The target was the catalytic subunit of molybdopterin synthase from Bacteroidota, an enzyme of molybdenum cofactor biosynthesis, and the binder was a nanobody.

Target sequence: MIHIDLTDQPIDVAAALRTVEDDGAGAINTFIGAVRNKSTGRPVVRLEYEAYDSMALHQLRKVAEQAVEQWPMLKKVTVIHRKGTLYIGDVAVVVAVSTPHRAESFAACQYIIDTLKQVVTIWKKEFYEDGDVWVAAHP

Starting nanobody: QVQLVESGGGLVQPRGSLRLSCAASGFTVTSGFMSWYRQAPGKEREMVSTISPSLGITNYSDSVKGRFTISRDNAKNTVYLHMNSLKPEDTAVYYCNAEGVRGNPWGQGTQVTVSS

The two are predicted to dock like this:
């Protein structure tokens, strides 16, 4: 089971973890990506994440499908990315996976976050206190 | 407390249509991933369709793509499964499920029978 969402609302991490619960899963692993107070050496006031929704959703799903192909014992996979305006400490992305045993949960979780950062077209804009804006070339 | 109640199942002819309903109480249908599963006799329960909480992103199993449509009515707090072009292999008990909601509740199921 693969759960993909792109949201402009705060991510409920506890709810995301519940989506991967399964009676046959002895392990749940998660990556929680949060907005840090510093990027490129300058203090960040806020971030904006922008996406073409249909493209980003397709790419997120494809990454999760590739993980299931590599780890067929995966029970459930959830990937939720936030878009819009985020402040320091806000959760930008949650990856959660469930597996029968722990080793695969670590491997699959890491694969998903590493791959989505490479391939998913969700752009980050950083806003500084003086009004300057920096746009990342990719996520 | 949190509860899901399915309805709308029944006997239908091949190539016929049916609409299932899943009424939720104790939470809003936009609070979690709302899904339809089905279980045929002697088989494992399988996912049929899901709709995401925020943007209402729908997904379908390959066996039902193009024939089934999931939708939700937030005002009635209800999720629907519109089933078209029904086949005998669609015969199953259909369950509604909410994931990410407290308890990840299941409905008790509604029987769909497609006659040969």
């Amino acid at each position: 089971m693969i759960h993909i969402d792109l949201t402009d609302q705060p991510i409920d991490v506890a709810a995301a973890l519940r989506t991967v619960e399964d009676d046959g899963a002895g392990a749940i692993n998660t990556f929680i990506g949060a907005v840090r107070n510093k990027s490129t050496g300058r203090p960040v006031v806020r971030l904006e994440y922008e996406a073409y929704d249909s493209m980003a959703l397709h790419q997120l799903r494809k990454v999760a499908e590739q993980a299931v192909e590599q780890w067929p014992m995966l029970k459930k996979v959830t990937v939720i990315h936030r878009k819009g305006t985020l402040y320091i400490g806000d959760v930008a992305v949650v990856v959660a996976v469930s597996t029968p045993h722990r080793a695969e949960s670590f491997a699959a979780c890491q694969y998903i976050i590493d791959t989505l950062k490479q391939v998913v077209t969700i752009w980050k804009k950083e806003f500084y206190e003086d009004g300057d804006v920096w746009v990342a070339a990719h996520p | 407390q949190v509860q899901l109640v399915e309805s709308g199942g029944g006997l239908v002819q091949p190539r016929g249509s049916l609409r299932l309903s899943c009424a939720a109480s104790g939470f809003t249908v936009t609070s979690g991933f709302m899904s339809w599963y089905r279980q045929a006799p002697g088989k494992e329960r399988e996912m049929v369709s899901t709709i995401s909480p925020s943007l209402g992103i729908t997904n379908y199993s390959d066996s039902v793509k193009g024939r089934f449509t999931i939708s939700r009515d937030n005002a009635k707090n209800t999720v629907y499964l519109h089933m078209n072009s029904l086949k005998p292999e669609d015969t199953a008990v259909y369950y509604c499920n909410a994931e990410g909601v407290r308890g990840n509740p299941w409905g008790q199921g509604t029987q769909v029978t497609v006659s040969s």

The site on the target combined strand residues (M1, H3 to T7 and I80) with helical residues (A15, R18, T19, L57, H58 and R61) and the loop residue E21. Numbering runs sequentially along each chain and follows no antibody scheme. All structures and binding outcomes were computed, and none was measured. Each step edited the best design so far, called the incumbent, and was compared with it.

Step 1 made G100→R in the binder's CDR3, where the glycine backbone hydrogen-bonded to target R18. Computed binding fell sharply, and the edit was dropped. No reliable pose emerged; a long cationic side chain may have crowded or repelled R18.

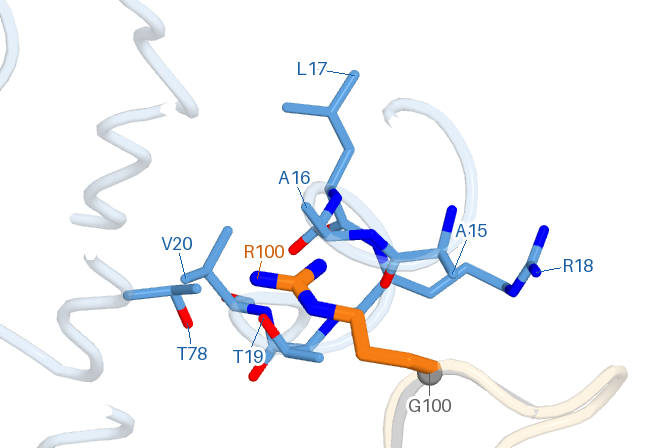
G100→R near target A15, R18 and T19, with the old side chain gray, the new one orange and target residues blue. These views use one predicted model apiece and draw its polar contacts as dashes; some don't hold up in repeat predictions, and the text doesn't count them.

Step 2 introduced I57→F in CDR2, where the isoleucine packed against target L57. The edit was predicted to strengthen binding and entered the incumbent. The ring kept that contact and also reached target L6 and D53. Its broader nonpolar surface apparently outweighed losses nearby: binder P53 no longer packed on target D5, and binder S54 lost its hydrogen bonds to D5 and T7.

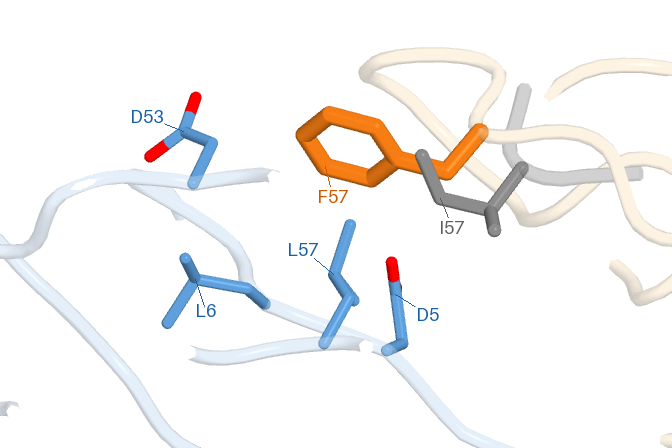
I57→F with target D5, L6, D53 and L57.

Step 3 combined G100→K + V101→T in CDR3. The glycine made its backbone hydrogen bond to target R18, which the valine only grazed. The pair was predicted to be very damaging and was discarded. The complex could not be modelled with confidence. A positive charge beside R18 was again a plausible cause, although the two edits were not separated.

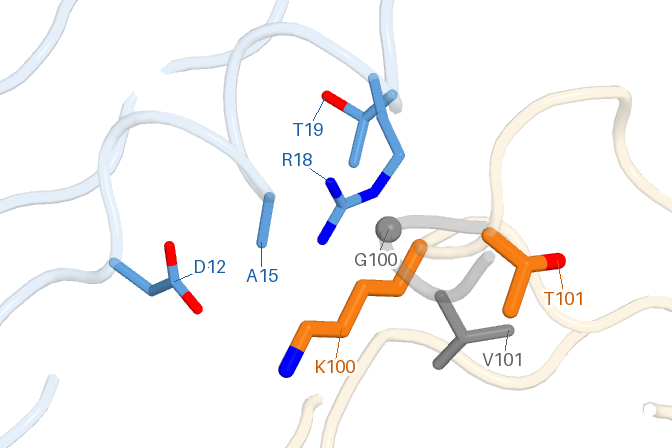
G100→K + V101→T with target D12, A15, R18 and T19.

In step 4, CDR2 received S52→A + P53→R. The serine hydrogen-bonded to and packed on target D5, while the proline lay at the edge of contact with it. Predicted binding dropped steeply, leaving the incumbent in place. No dependable pose was found. Losing the hydroxyl, losing the proline's rigidity or adding the arginine's bulk could each have contributed.

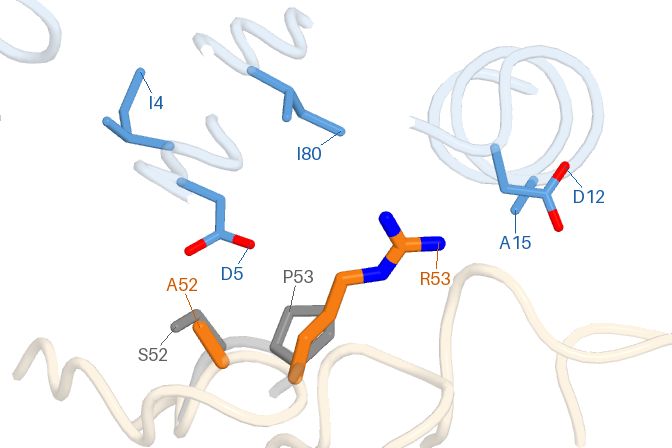
S52→A + P53→R with target I4, D5, D12, A15 and I80.

Step 5 changed that lightly contacting proline alone, with P53→E. This was predicted to weaken binding greatly and was rejected. The pose was uncertain. Glutamate would have placed a negative charge near target D5, and the proline may also have been holding the loop in shape.

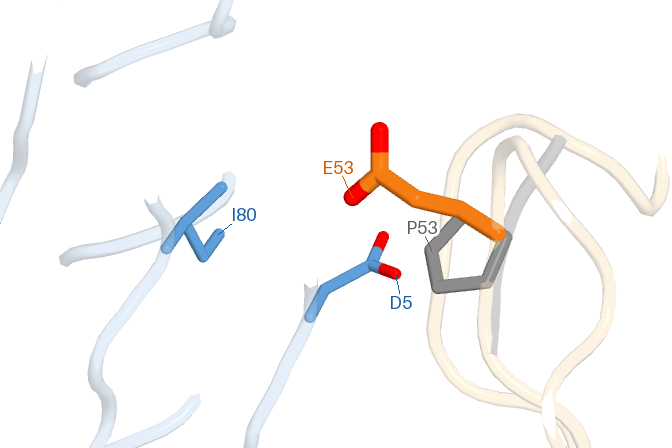
P53→E with target D5 and I80.

Step 6 turned to CDR1 with F33→S. The phenylalanine packed against target H3, I4, D5 and T19, bridging strand and helix. Computed binding went far down, so F33 stayed. The variant had no trustworthy pose, probably because serine was too small and polar to cover this patch.

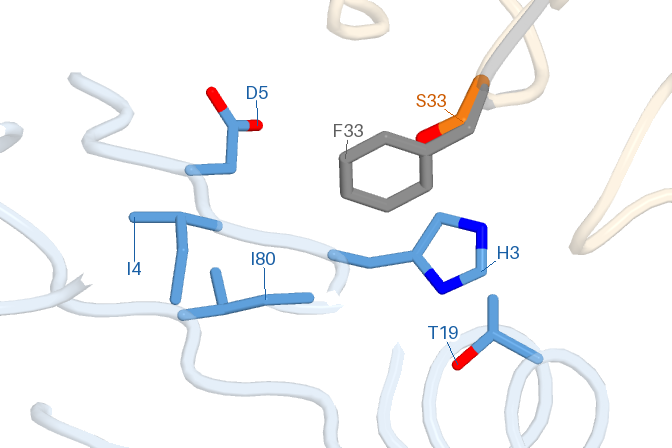
F33→S with target H3, I4, D5, T19 and I80.

Step 7 added a hydroxyl to the same ring through F33→Y. The prediction was for much weaker binding, and the edit was set aside. No clear binding mode remained. The ring's tip may have lacked room or a polar partner for the hydroxyl.

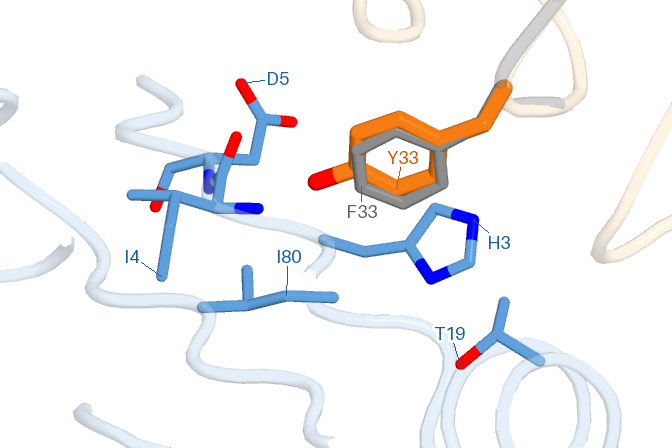
F33→Y beside target H3, I4, D5, T19 and I80.

In step 8, F33→M replaced the ring on that patch with a flexible nonpolar chain. It was predicted to be highly damaging and was not kept. The placement of the binder became unreliable, suggesting that hydrophobicity alone could not substitute for a flat, rigid ring.

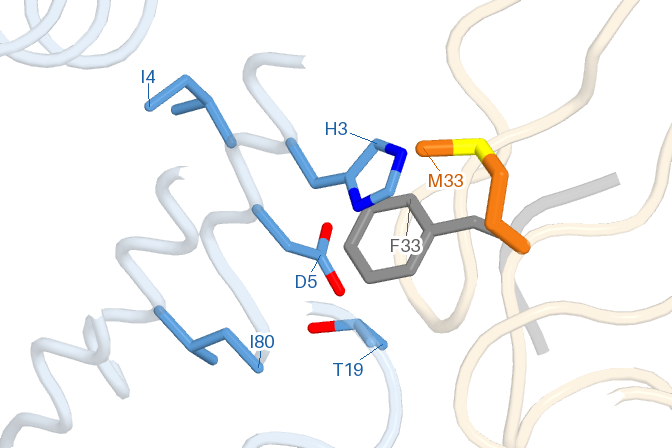
F33→M among target H3, I4, D5, T19 and I80.

Step 9 paired S52→R + E99→L. Binder S52 hydrogen-bonded to target D5; E99, in CDR3, hydrogen-bonded to target H3, packed on T19 and formed a salt bridge with K76. Together the edits lowered computed binding severely, and the pair was abandoned. With no credible pose, this step alone could not show which edit was responsible.

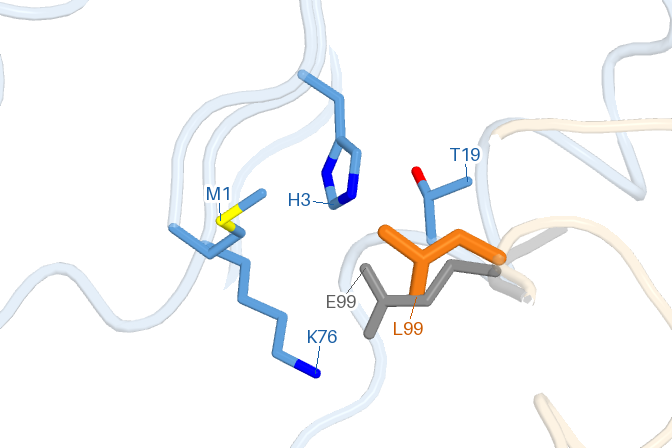
The E99→L edit of the pair, with target M1, H3, T19 and K76.

Step 10 tested E99→H at the same contacts with target H3, T19 and K76. A large loss of binding was predicted, and the incumbent stood. The model did not settle on a pose. Histidine gave up the salt bridge, and its rigid polar ring may have fitted poorly between H3 and T19.

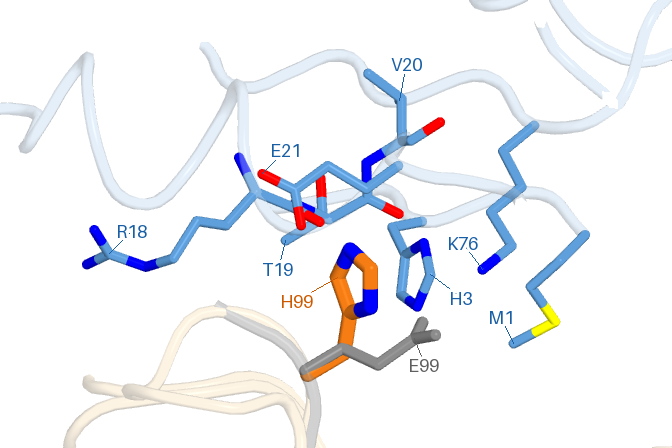
E99→H with target H3, R18, T19, E21 and K76.

Step 11 enlarged the CDR1 ring lying on target H3, I4, D5 and T19 by F33→W. Computed binding went down, though less steeply than with the earlier replacements, and F33 was retained. Tryptophan packed on H3, D5, T19 and I80 and hydrogen-bonded to the I4 backbone. An aromatic ring thus seemed able to preserve a pose, but these contacts did not explain the decline.

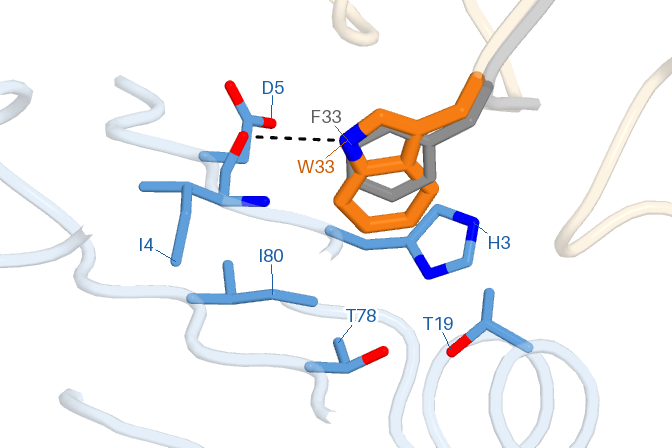
F33→W with target H3, I4, D5, T19, T78 and I80.

Step 12 put a short, branched side chain on the same patch with F33→T. This was predicted to weaken binding severely and was discarded. No pose could be trusted; like serine, threonine probably left much of the surface uncovered.

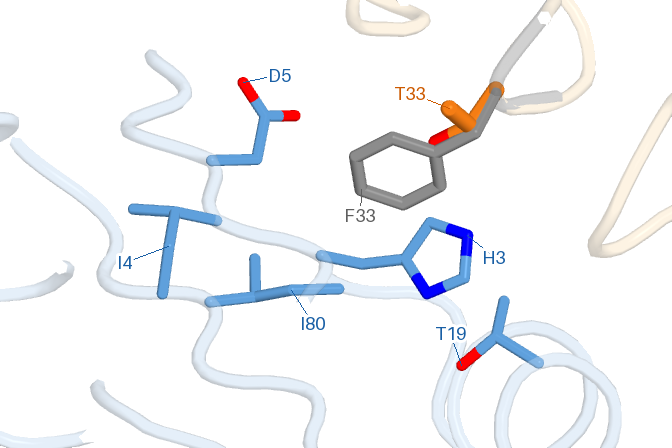
F33→T facing target H3, I4, D5, T19 and I80.

Step 13 applied F33→Q + E99→Q, changing two residues that both contacted target H3 and T19. Modelled binding fell a long way, and neither edit was carried forward. The complex was poorly defined. Loss of the ring could have sufficed, given the other F33 variants, so the effect of Q99 remained unknown.

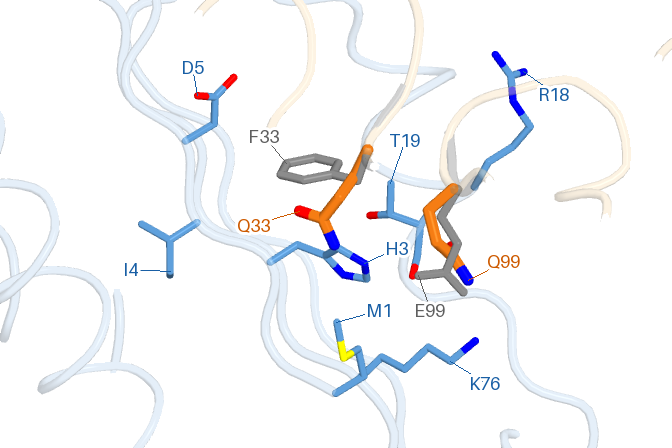
F33→Q + E99→Q with target H3, I4, D5, T19 and K76.

Step 14 made E99→L alone, replacing the glutamate that engaged target H3, T19 and K76. It was predicted to strengthen binding greatly and joined F57 in the incumbent. Leucine packed on H3 and T19 without the hydrogen bond or salt bridge, and binder S54 regained its hydrogen bond to target T7. This spot apparently suited aliphatic packing better than a charged or polar group, which is costly to strip of water. The result also pointed to S52→R as the likely problem in step 9.

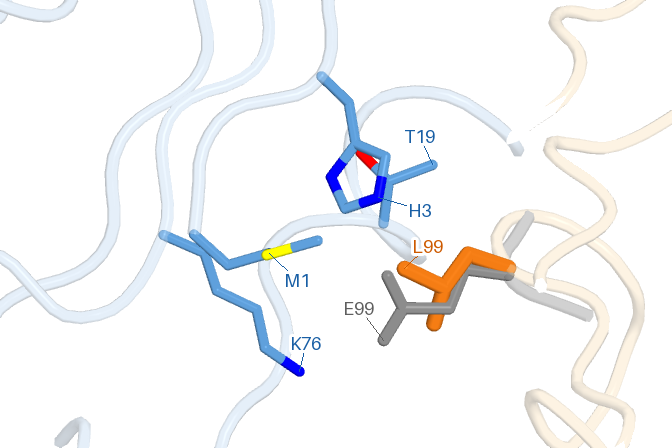
E99→L with target M1, H3, T19 and K76.

Step 15 combined L55→S + T58→I in CDR2. The leucine by then packed on target T7 and D8, and the threonine had no persistent target contact. The pair was predicted to be advantageous, and both edits entered the incumbent. S55 hydrogen-bonded to target D5 through backbone and side chain and packed on target L57, while I58 made no lasting contact.

Elsewhere in the binder, S52 exchanged its hydrogen bond to D5 for one to the target I4 backbone, P53 packed on D5 again, and S54 recovered its backbone bond to D5. F57 lost contact with target L6 and D53. A small polar residue may have let the loop close around D5, but neither edit was tested alone.

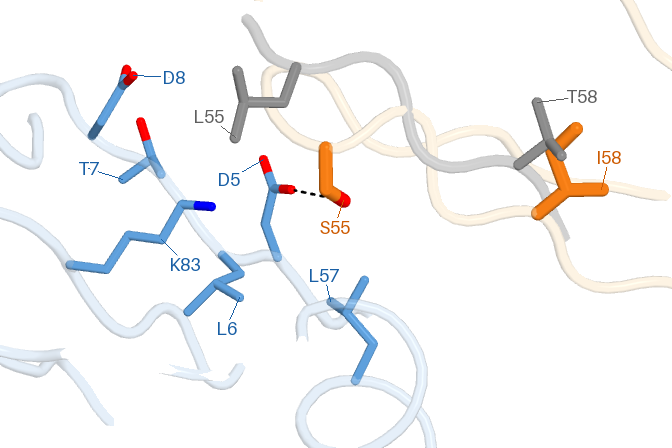
L55→S + T58→I with target D5, L6, T7, D8 and L57.

Step 16 introduced S52→D, where the serine bonded to the target I4 backbone and packed on D5. Computed binding dropped markedly, and the edit was rejected. The nanobody adopted a different pose, with D52 hydrogen-bonded to target H58. Repulsion from D5 plausibly displaced it.

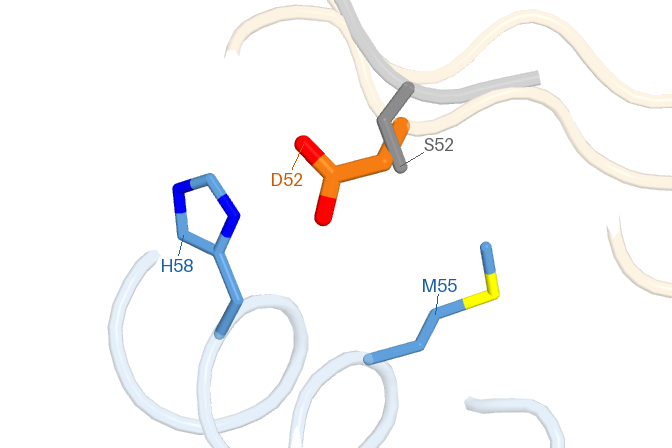
S52→D with target M55 and H58.

The best design overall came from step 15 and carried L55→S + I57→F + T58→I + E99→L. Its interface was modelled with confidence, and its predicted binding was much stronger than that of the starting nanobody.

Final nanobody: QVQLVESGGGLVQPRGSLRLSCAASGFTVTSGFMSWYRQAPGKEREMVSTISPSSGFINYSDSVKGRFTISRDNAKNTVYLHMNSLKPEDTAVYYCNALGVRGNPWGQGTQVTVSS

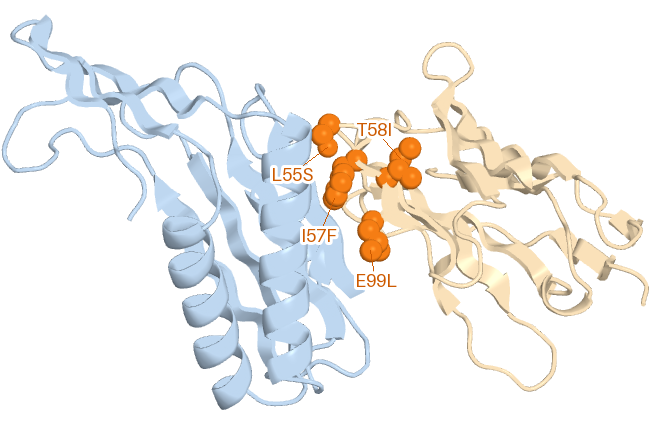
The final complex, with the target pale blue, the binder pale orange and side chains that differ from the start as orange spheres.

Against this target, the predictions favored nonpolar packing on either side of a hydrogen-bonded CDR2 loop. On one side, binder F33 covered target H3, I4, D5 and T19, with the aliphatic L99 sharing H3 and T19. On the other, aromatic F57 lay against target I4, L57, H58 and R61. Between them, the small neutral residues S52, P53, S54 and S55 gathered around target D5, with further hydrogen bonds to I4 and T7. Binder G100 and N104 held target R18, while M47 and N59, which were never varied, contacted target M1 and R61 respectively.

The predictions disfavored every tested replacement of F33, histidine at binder position 99, and positive side chains at position 100 beside target R18. Every variant with a charge of either sign at binder position 52 or 53, near target D5, also lost predicted binding. The salt bridge to target K76 appeared dispensable when leucine filled the space.